Designing a nanobody against a bacterial rhodanese domain-containing protein

The starting design is a nanobody of 112 residues, and modelling finds no reliable way to seat it on its target, a bacterial rhodanese domain-containing protein. All structures and binding outcomes here are predicted computationally and have not been measured.

Target sequence: MVARKTIDELLAQARAGLVRVGPHEARDAIRGGALLIDIRSESQRAADGIVPDAIWFARNVLEWRCDPSCEARDDRVGGLERRLIVMCDAGYQSSLGAATLQQLGFASATDLVGGFQAWRAAGLQVAALVETSETR

Starting nanobody: EVQLVESGGGLVQAGGSLRLSCVASGISISKYGYAWYRQPPGNERDWVATIFEDLLFYADSVKGRFTVSRDNAKNTLYLQMNSLEPEDTATYYCWDAYRKIWGQGTLVTVSS

Predicted starting complex, target first:
């Protein structure tokens, strides 16, 4: 059997390079110019709502929407110096995403500890998604 | 019916300690997010601390002095407040983030 890494080992490796933020730290960072990126699925957003100040890139397209060399890049991301904060539902896959964004050159990229669920549990603002039939 | 009832408030001298309790009924507190807020006289409610699963978050103004915890067997949330300052004077509320339900509040007065 060949040596492999478990998902917990991959998460630990990813998080070693991140300065992760809690919900209120993230809110303050957004007020200071950081970008919160919601990577949850359409169904999660429809079921639980959204963070109004976040932009949305589904996890499966995150890197292509951010990479400066990619034609699909979204201009709202800004330059490589921008602090990007990735938010998934519970704060796991966002750590993998944030680590990959650092490899793309976003040296300050990180993720939200506890994800959307911790944001909501902290009492921070959420809003309903307008229409669940929209496609991406 | 879900209810949250805070207790443990009172008058305390600066530098002292209090422990607040929030007893939940009609729901188990083991899975959902719960927060403590406080409302100083004449001001809006300010966030103090959040407990969600094993995650704990604190406002900068209370880090190192306050500790949130829960006892699932008693279905009770706690806020241990140490090194109290007059600026901690407020009515303290617990909050069920999932059902968006507030408790009635318990008054803490810190005198100098």

Residues are numbered sequentially along each chain, not by an antibody scheme. Each design mutates the current lead, the best design so far, and is compared with it.

1. Q: What does Y34F do in the binder's CDR1, where Y34 has no assignable contacts without a pose? A: The design ranks higher and becomes the current lead. F34 makes no consistent contact with the target, so any benefit of losing the hydroxyl is probably indirect.

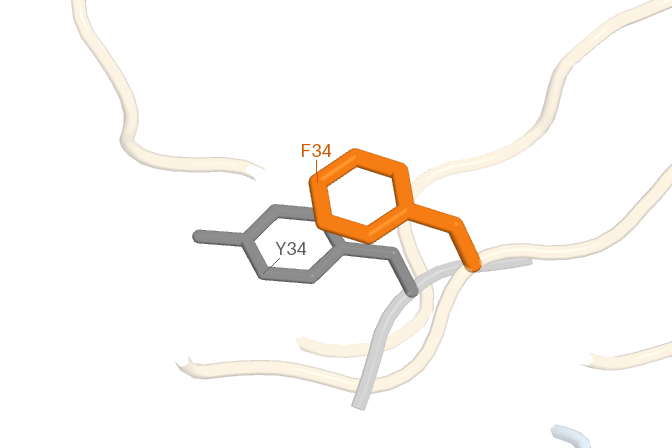
Y34F, with no target residue near enough to draw; close-ups show old side chains in gray, new ones in orange and target residues in blue. Here and below, any dashes link polar atoms that lie close in one sampled model; the text goes by what most predictions agree on, which may be fewer bonds.

2. Q: The binder's F52, in CDR2, rests against target helix residues Q117, A118 and A121. How does F52Y fare? A: It is strongly disfavored by the calculation, and the lead stays. No dependable pose remains. The added hydroxyl may be hard to accommodate in this version of the interface.

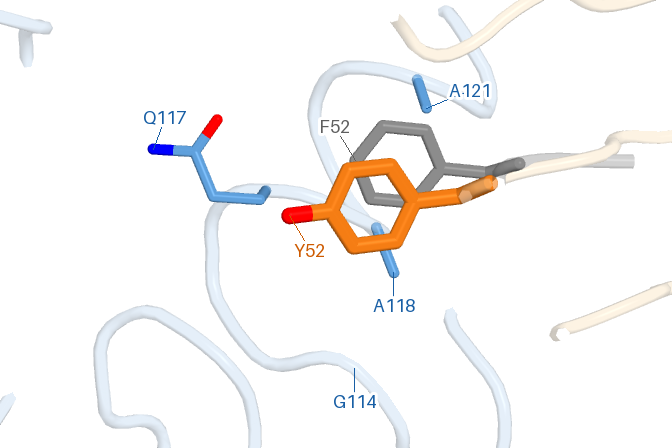
F52Y beside target G114, Q117, A118 and A121.

3. Q: What about F52M, L55I and W95F together? Besides F52 on the helix, the binder's L55 (CDR2) grazes target V113, G114 and A118, and its W95 (CDR3) lies against target A122 and G123. A: The design ranks far lower, has no settled pose and is dropped. Removing one ring and shrinking another plausibly weakens the packing, though no single mutation can be blamed.

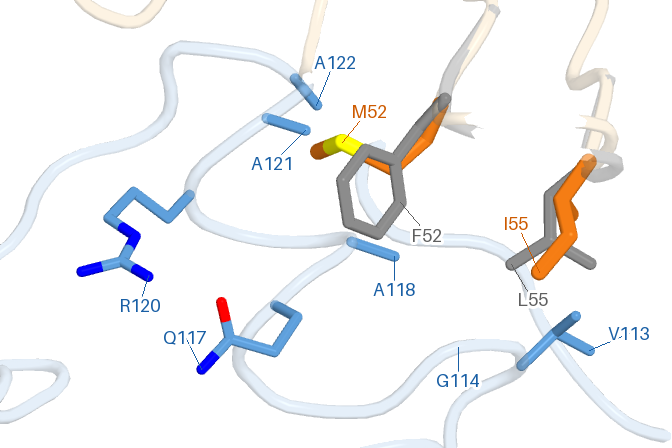
F52M and L55I overlaid on the lead's pose, near target V113, G114, Q117, A118 and A121.

4. Q: The binder's T50 touches target A122. What if T50V joins F52A and L55T, also in CDR2? A: The trio is predicted to destabilize the complex severely and is discarded. Its placement becomes uncertain, perhaps because alanine and threonine offer less nonpolar surface than the residues they replace.

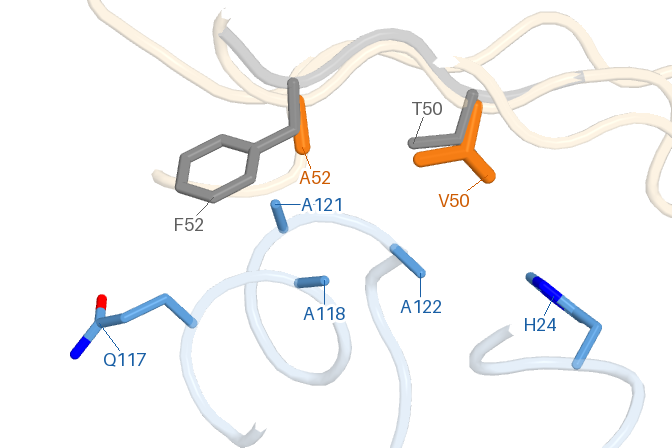
F52A and T50V overlaid on the lead's pose, near target H24, Q117, A118, A121 and A122.

5. Q: The binder's Y98, in CDR3, has no regular partner on the target. How does Y98K compare? A: It ranks lower, so the lead holds. The model can no longer place the binder with confidence, which the contacts do not explain.

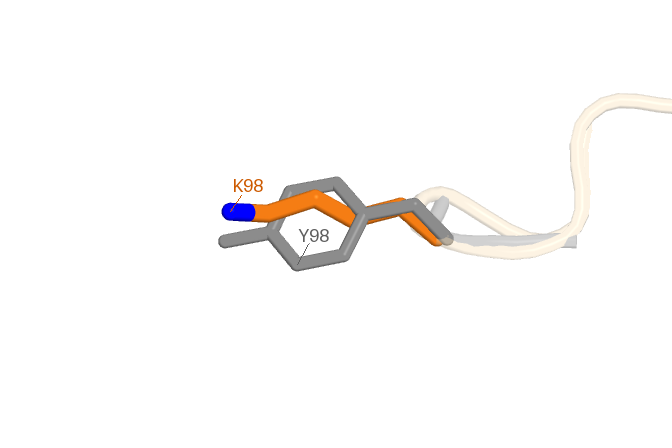
Y98K overlaid on the lead's pose, with no target residue near enough to draw.

6. Q: What happens with S28D, A97G and Y98K combined? The binder's S28 (CDR1) and Y98 lack consistent contacts, while its A97 (CDR3) sits against target A121. A: The calculation favors this design, and all three mutations carry forward. D28 stays out of the interface, G97 brushes target R120 and A121, and K98 brushes R120. Binder T50 gains packing with target A121 and L55 with V113, while F52 loses A121. Target E25 loses both a salt bridge to binder K63 and a like-charge encounter with binder D60. Glycine may let the loop settle differently. Since Y98K alone ranks lower, one or both companions appear to matter.

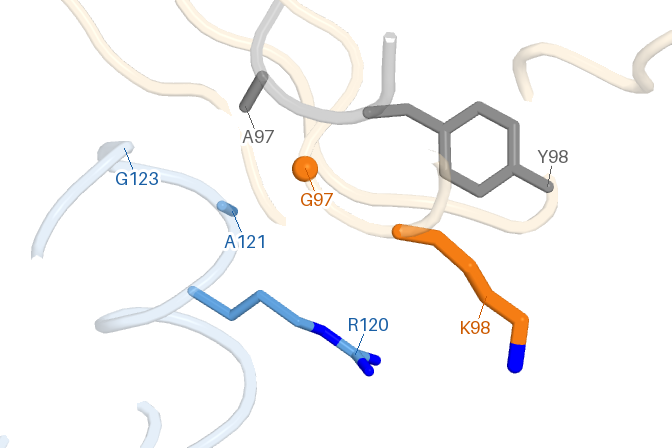
A97G and Y98K near target R120, A121 and G123.

7. Q: With the binder's G97 just reaching target R120 and A121, what does G97E bring? A: It ranks much lower and is not kept. Although glutamate could in principle pair with R120, no reliable pose emerges. This spot may have little room for a long side chain, or need glycine's flexibility.

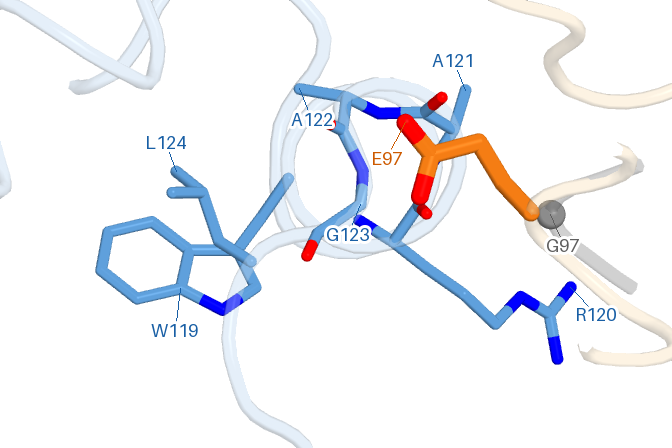
G97E overlaid on the lead's pose, near target R120, A121, A122 and G123.

8. Q: How do I51F, F52Q and G97K fare? The binder's I51 skims target A121, F52 covers Q117 and A118, and G97 skims R120 and A121. A: They are heavily disfavored by the calculation, and the lead is unchanged. The binder has no clear placement. Added bulk at 51 or 97, a positive charge near target R120 and the missing ring at 52 could each contribute.

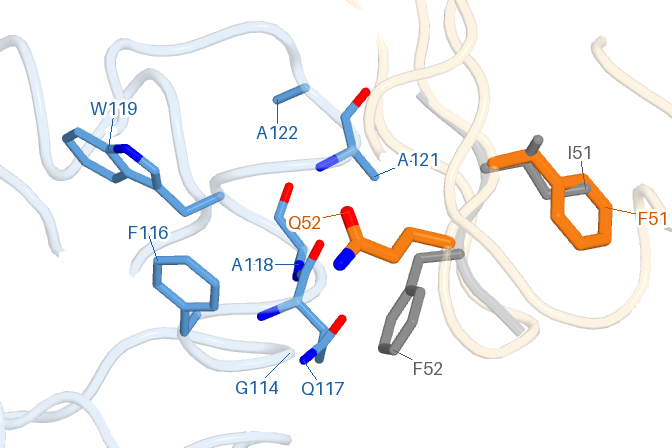
F52Q and I51F overlaid on the lead's pose, near target G114, Q117, A118 and A121.

9. Q: What follows from F52Y, E53Q and L56T in CDR2? The binder's F52 lies on target Q117 and A118, while E53 and L56 have no lasting contacts. A: The set is predicted to stabilize the complex and becomes the current lead. Y52 keeps both partners, and Q53 and T56 gain none, so contacts do not explain the improvement. F52Y ranks far lower in design 2, which suggests its effect depends on these companions or on the mutations from design 6.

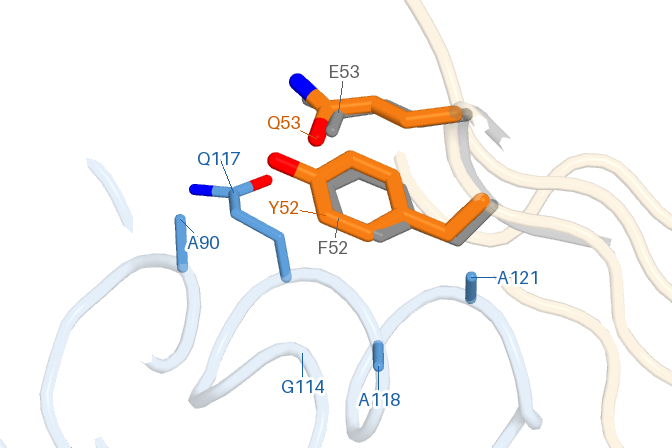
F52Y and E53Q near target A90, G114, Q117, A118 and A121.

10. Q: What does Y52G do to the binder's contact with target Q117 and A118? A: The design ranks far lower and is set aside. No trustworthy pose survives. This single mutation suggests that the ring supplies important packing against the helix, though glycine may also loosen the loop.

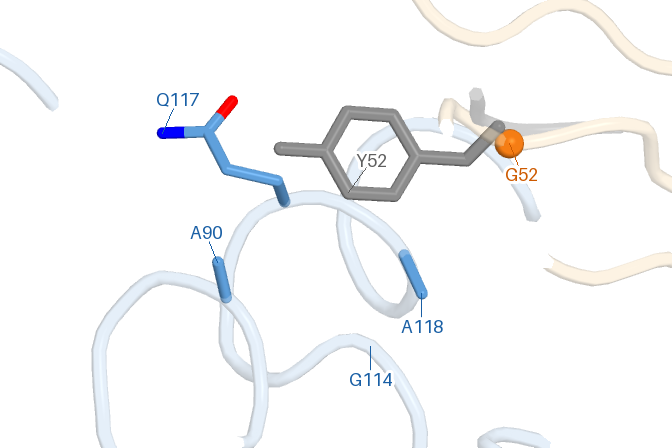
Y52G overlaid on the lead's pose, near target A90, G114, Q117 and A118.

11. Q: What about Y52F, F57D and G97A? The binder's Y52 meets target Q117 and A118, its F57 (CDR2) spans G22, P23, V113 and A118, and G97 lightly meets R120 and A121. A: The calculation strongly disfavors them, so the lead remains. The pose becomes indeterminate. F52 and A97 both occur in an earlier lead, making F57D the main suspect because it puts a charge on a nonpolar patch, but its effect is not isolated.

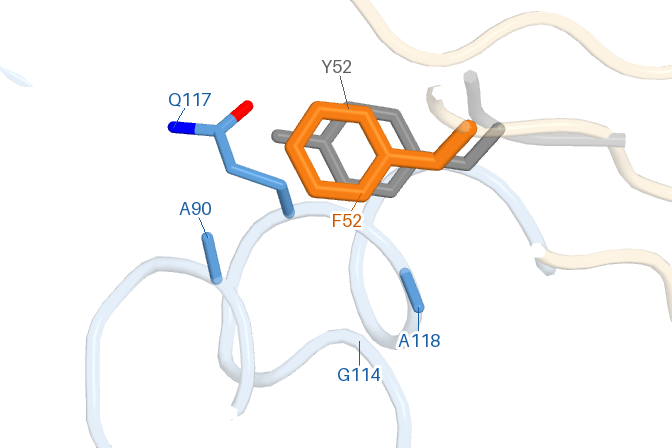
Y52F beside target A90, G114, Q117 and A118.

12. Q: How do G33L, T50K and K100H compare? The binder's G33 (CDR1) grazes target A121, T50 nestles against A121 and A122, and K100 (CDR3) just reaches V126. A: They are predicted to destabilize the complex greatly and are dropped. The binder finds no definite position. Leucine and lysine may crowd a helix that smaller residues can approach closely.

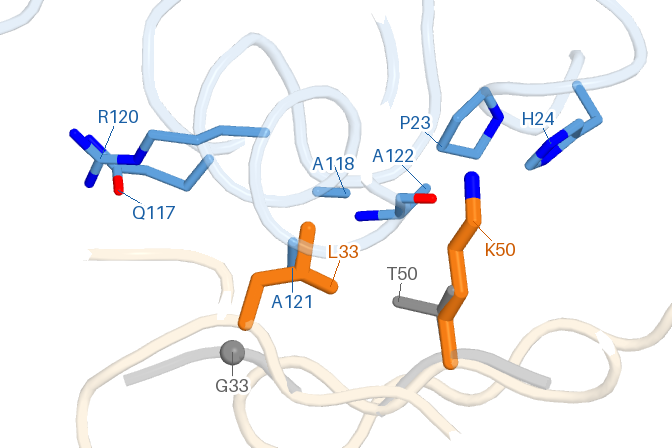
T50K and G33L overlaid on the lead's pose, near target A118, R120, A121 and A122.

13. Q: What does G97T do where the binder's glycine skims target R120 and A121? A: It ranks far lower, and glycine stays. Yet T97 lies against A121 and hydrogen bonds to its backbone, and binder Y52 also gains A121, while binder K98 loses its packing with R120. A branched side chain may shift the loop at a cost the new contacts cannot repay.

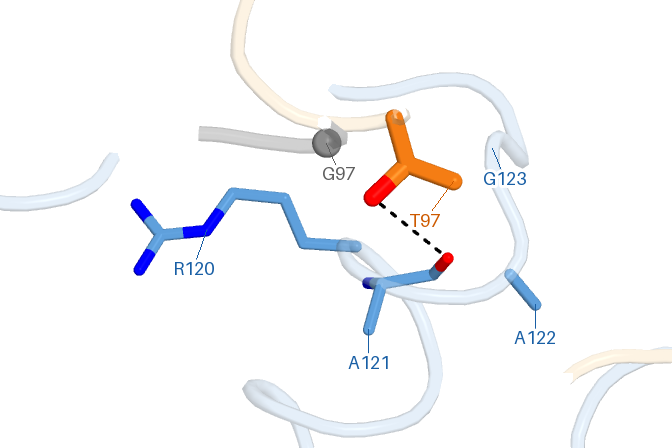
G97T near target R120, A121, A122 and G123.

14. Q: The binder's W95 lies against target G123. How does W95T fare? A: It is sharply disfavored by the calculation and is left behind. No convincing pose is found. Target glycine leaves its backbone exposed, and a broad indole probably covers it in a way threonine cannot.

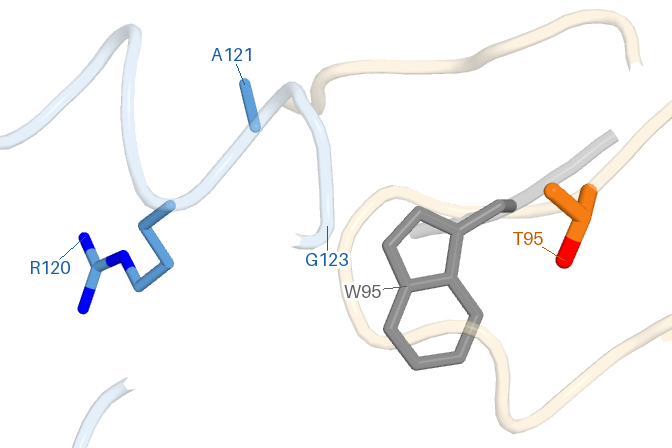
W95T near target R120, A121 and G123.

15. Q: The binder's R99, in CDR3, makes no persistent target contact. What does R99H change? A: The design ranks higher and becomes the current lead. H99 has no persistent contact either, but binder Y52 now reaches target G114. Binder K98 forms a salt bridge with target D48, while also coming near the like charge of R120. Removing the neighboring arginine may help K98 take up this position.

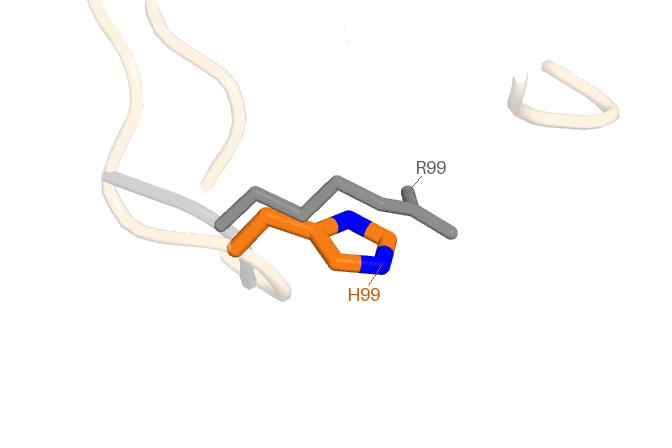
R99H, with no target residue near enough to draw.

16. Q: What comes of L55F, G97A and K100R? The binder's L55 rests on target V113, G97 brushes R120 and A121, and K100 brushes V126. A: The design ranks lower, and the lead stands. F55 covers target V113 and G114, A97 presses on R120 and A121, and R100 still only brushes V126. Binder T50 gains a hydrogen bond to the target's A121 backbone, Y52 reaches A90, and W95 reaches A121. These added contacts do not explain the decline, and no mutation can be singled out.

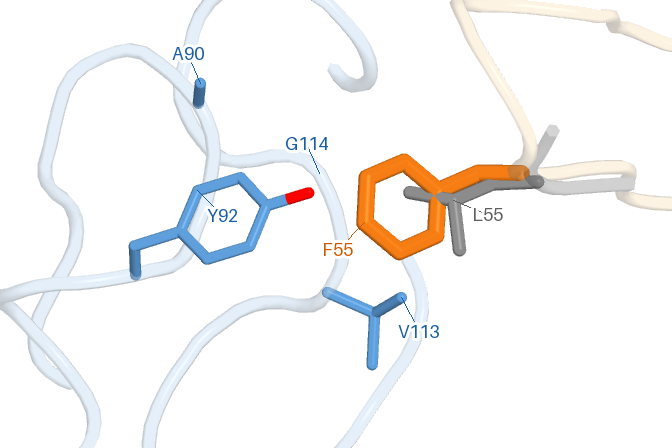
L55F beside target A90, Y92, V113 and G114.

Design 15 is the best overall, carrying S28D, Y34F, F52Y, E53Q, L56T, A97G, Y98K and R99H. It ranks far higher than the start and has a confidently predicted interface.

Final nanobody: EVQLVESGGGLVQAGGSLRLSCVASGIDISKYGFAWYRQPPGNERDWVATIYQDLTFYADSVKGRFTVSRDNAKNTLYLQMNSLEPEDTATYYCWDGKHKIWGQGTLVTVSS

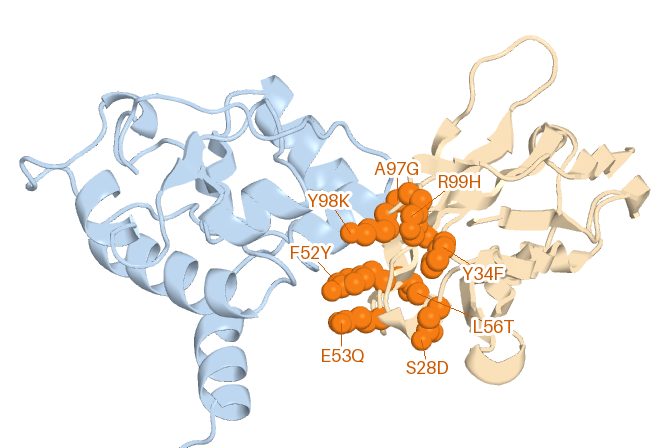
The final complex, with the target in pale blue, the binder in pale orange and side chains that differ from the start as orange spheres.

The predictions favor a binder that wraps the target helix bearing Q117, A118, A121 and A122, together with its flanking loops. Aromatic side chains carry much of this interface: binder Y52 on target G114, Q117 and A118, F57 on G22, P23, V113 and A118, and W95 on G123. Single mutations support a large side chain at 52 and 95, while the case for F57 is less direct. In the binder's framework, W47 rests on target H24 and Y37 hydrogen bonds to the A122 backbone, though neither is varied here.

Around these rings, the predictions favor compact T50 against target A121 and A122, nonpolar L55 against V113, and glycine at binder position 97. Binder K98 pairs with target D48 in the design with H99 beside it, but lysine is disfavored when first introduced alone. The calculations argue against shrinking the rings, placing glutamate or threonine at 97 and, less certainly, putting bulk or charge against the target's small nonpolar residues. Extra contacts alone do not ensure stronger predicted binding, and a mutation's effect can depend on the rest of the binder.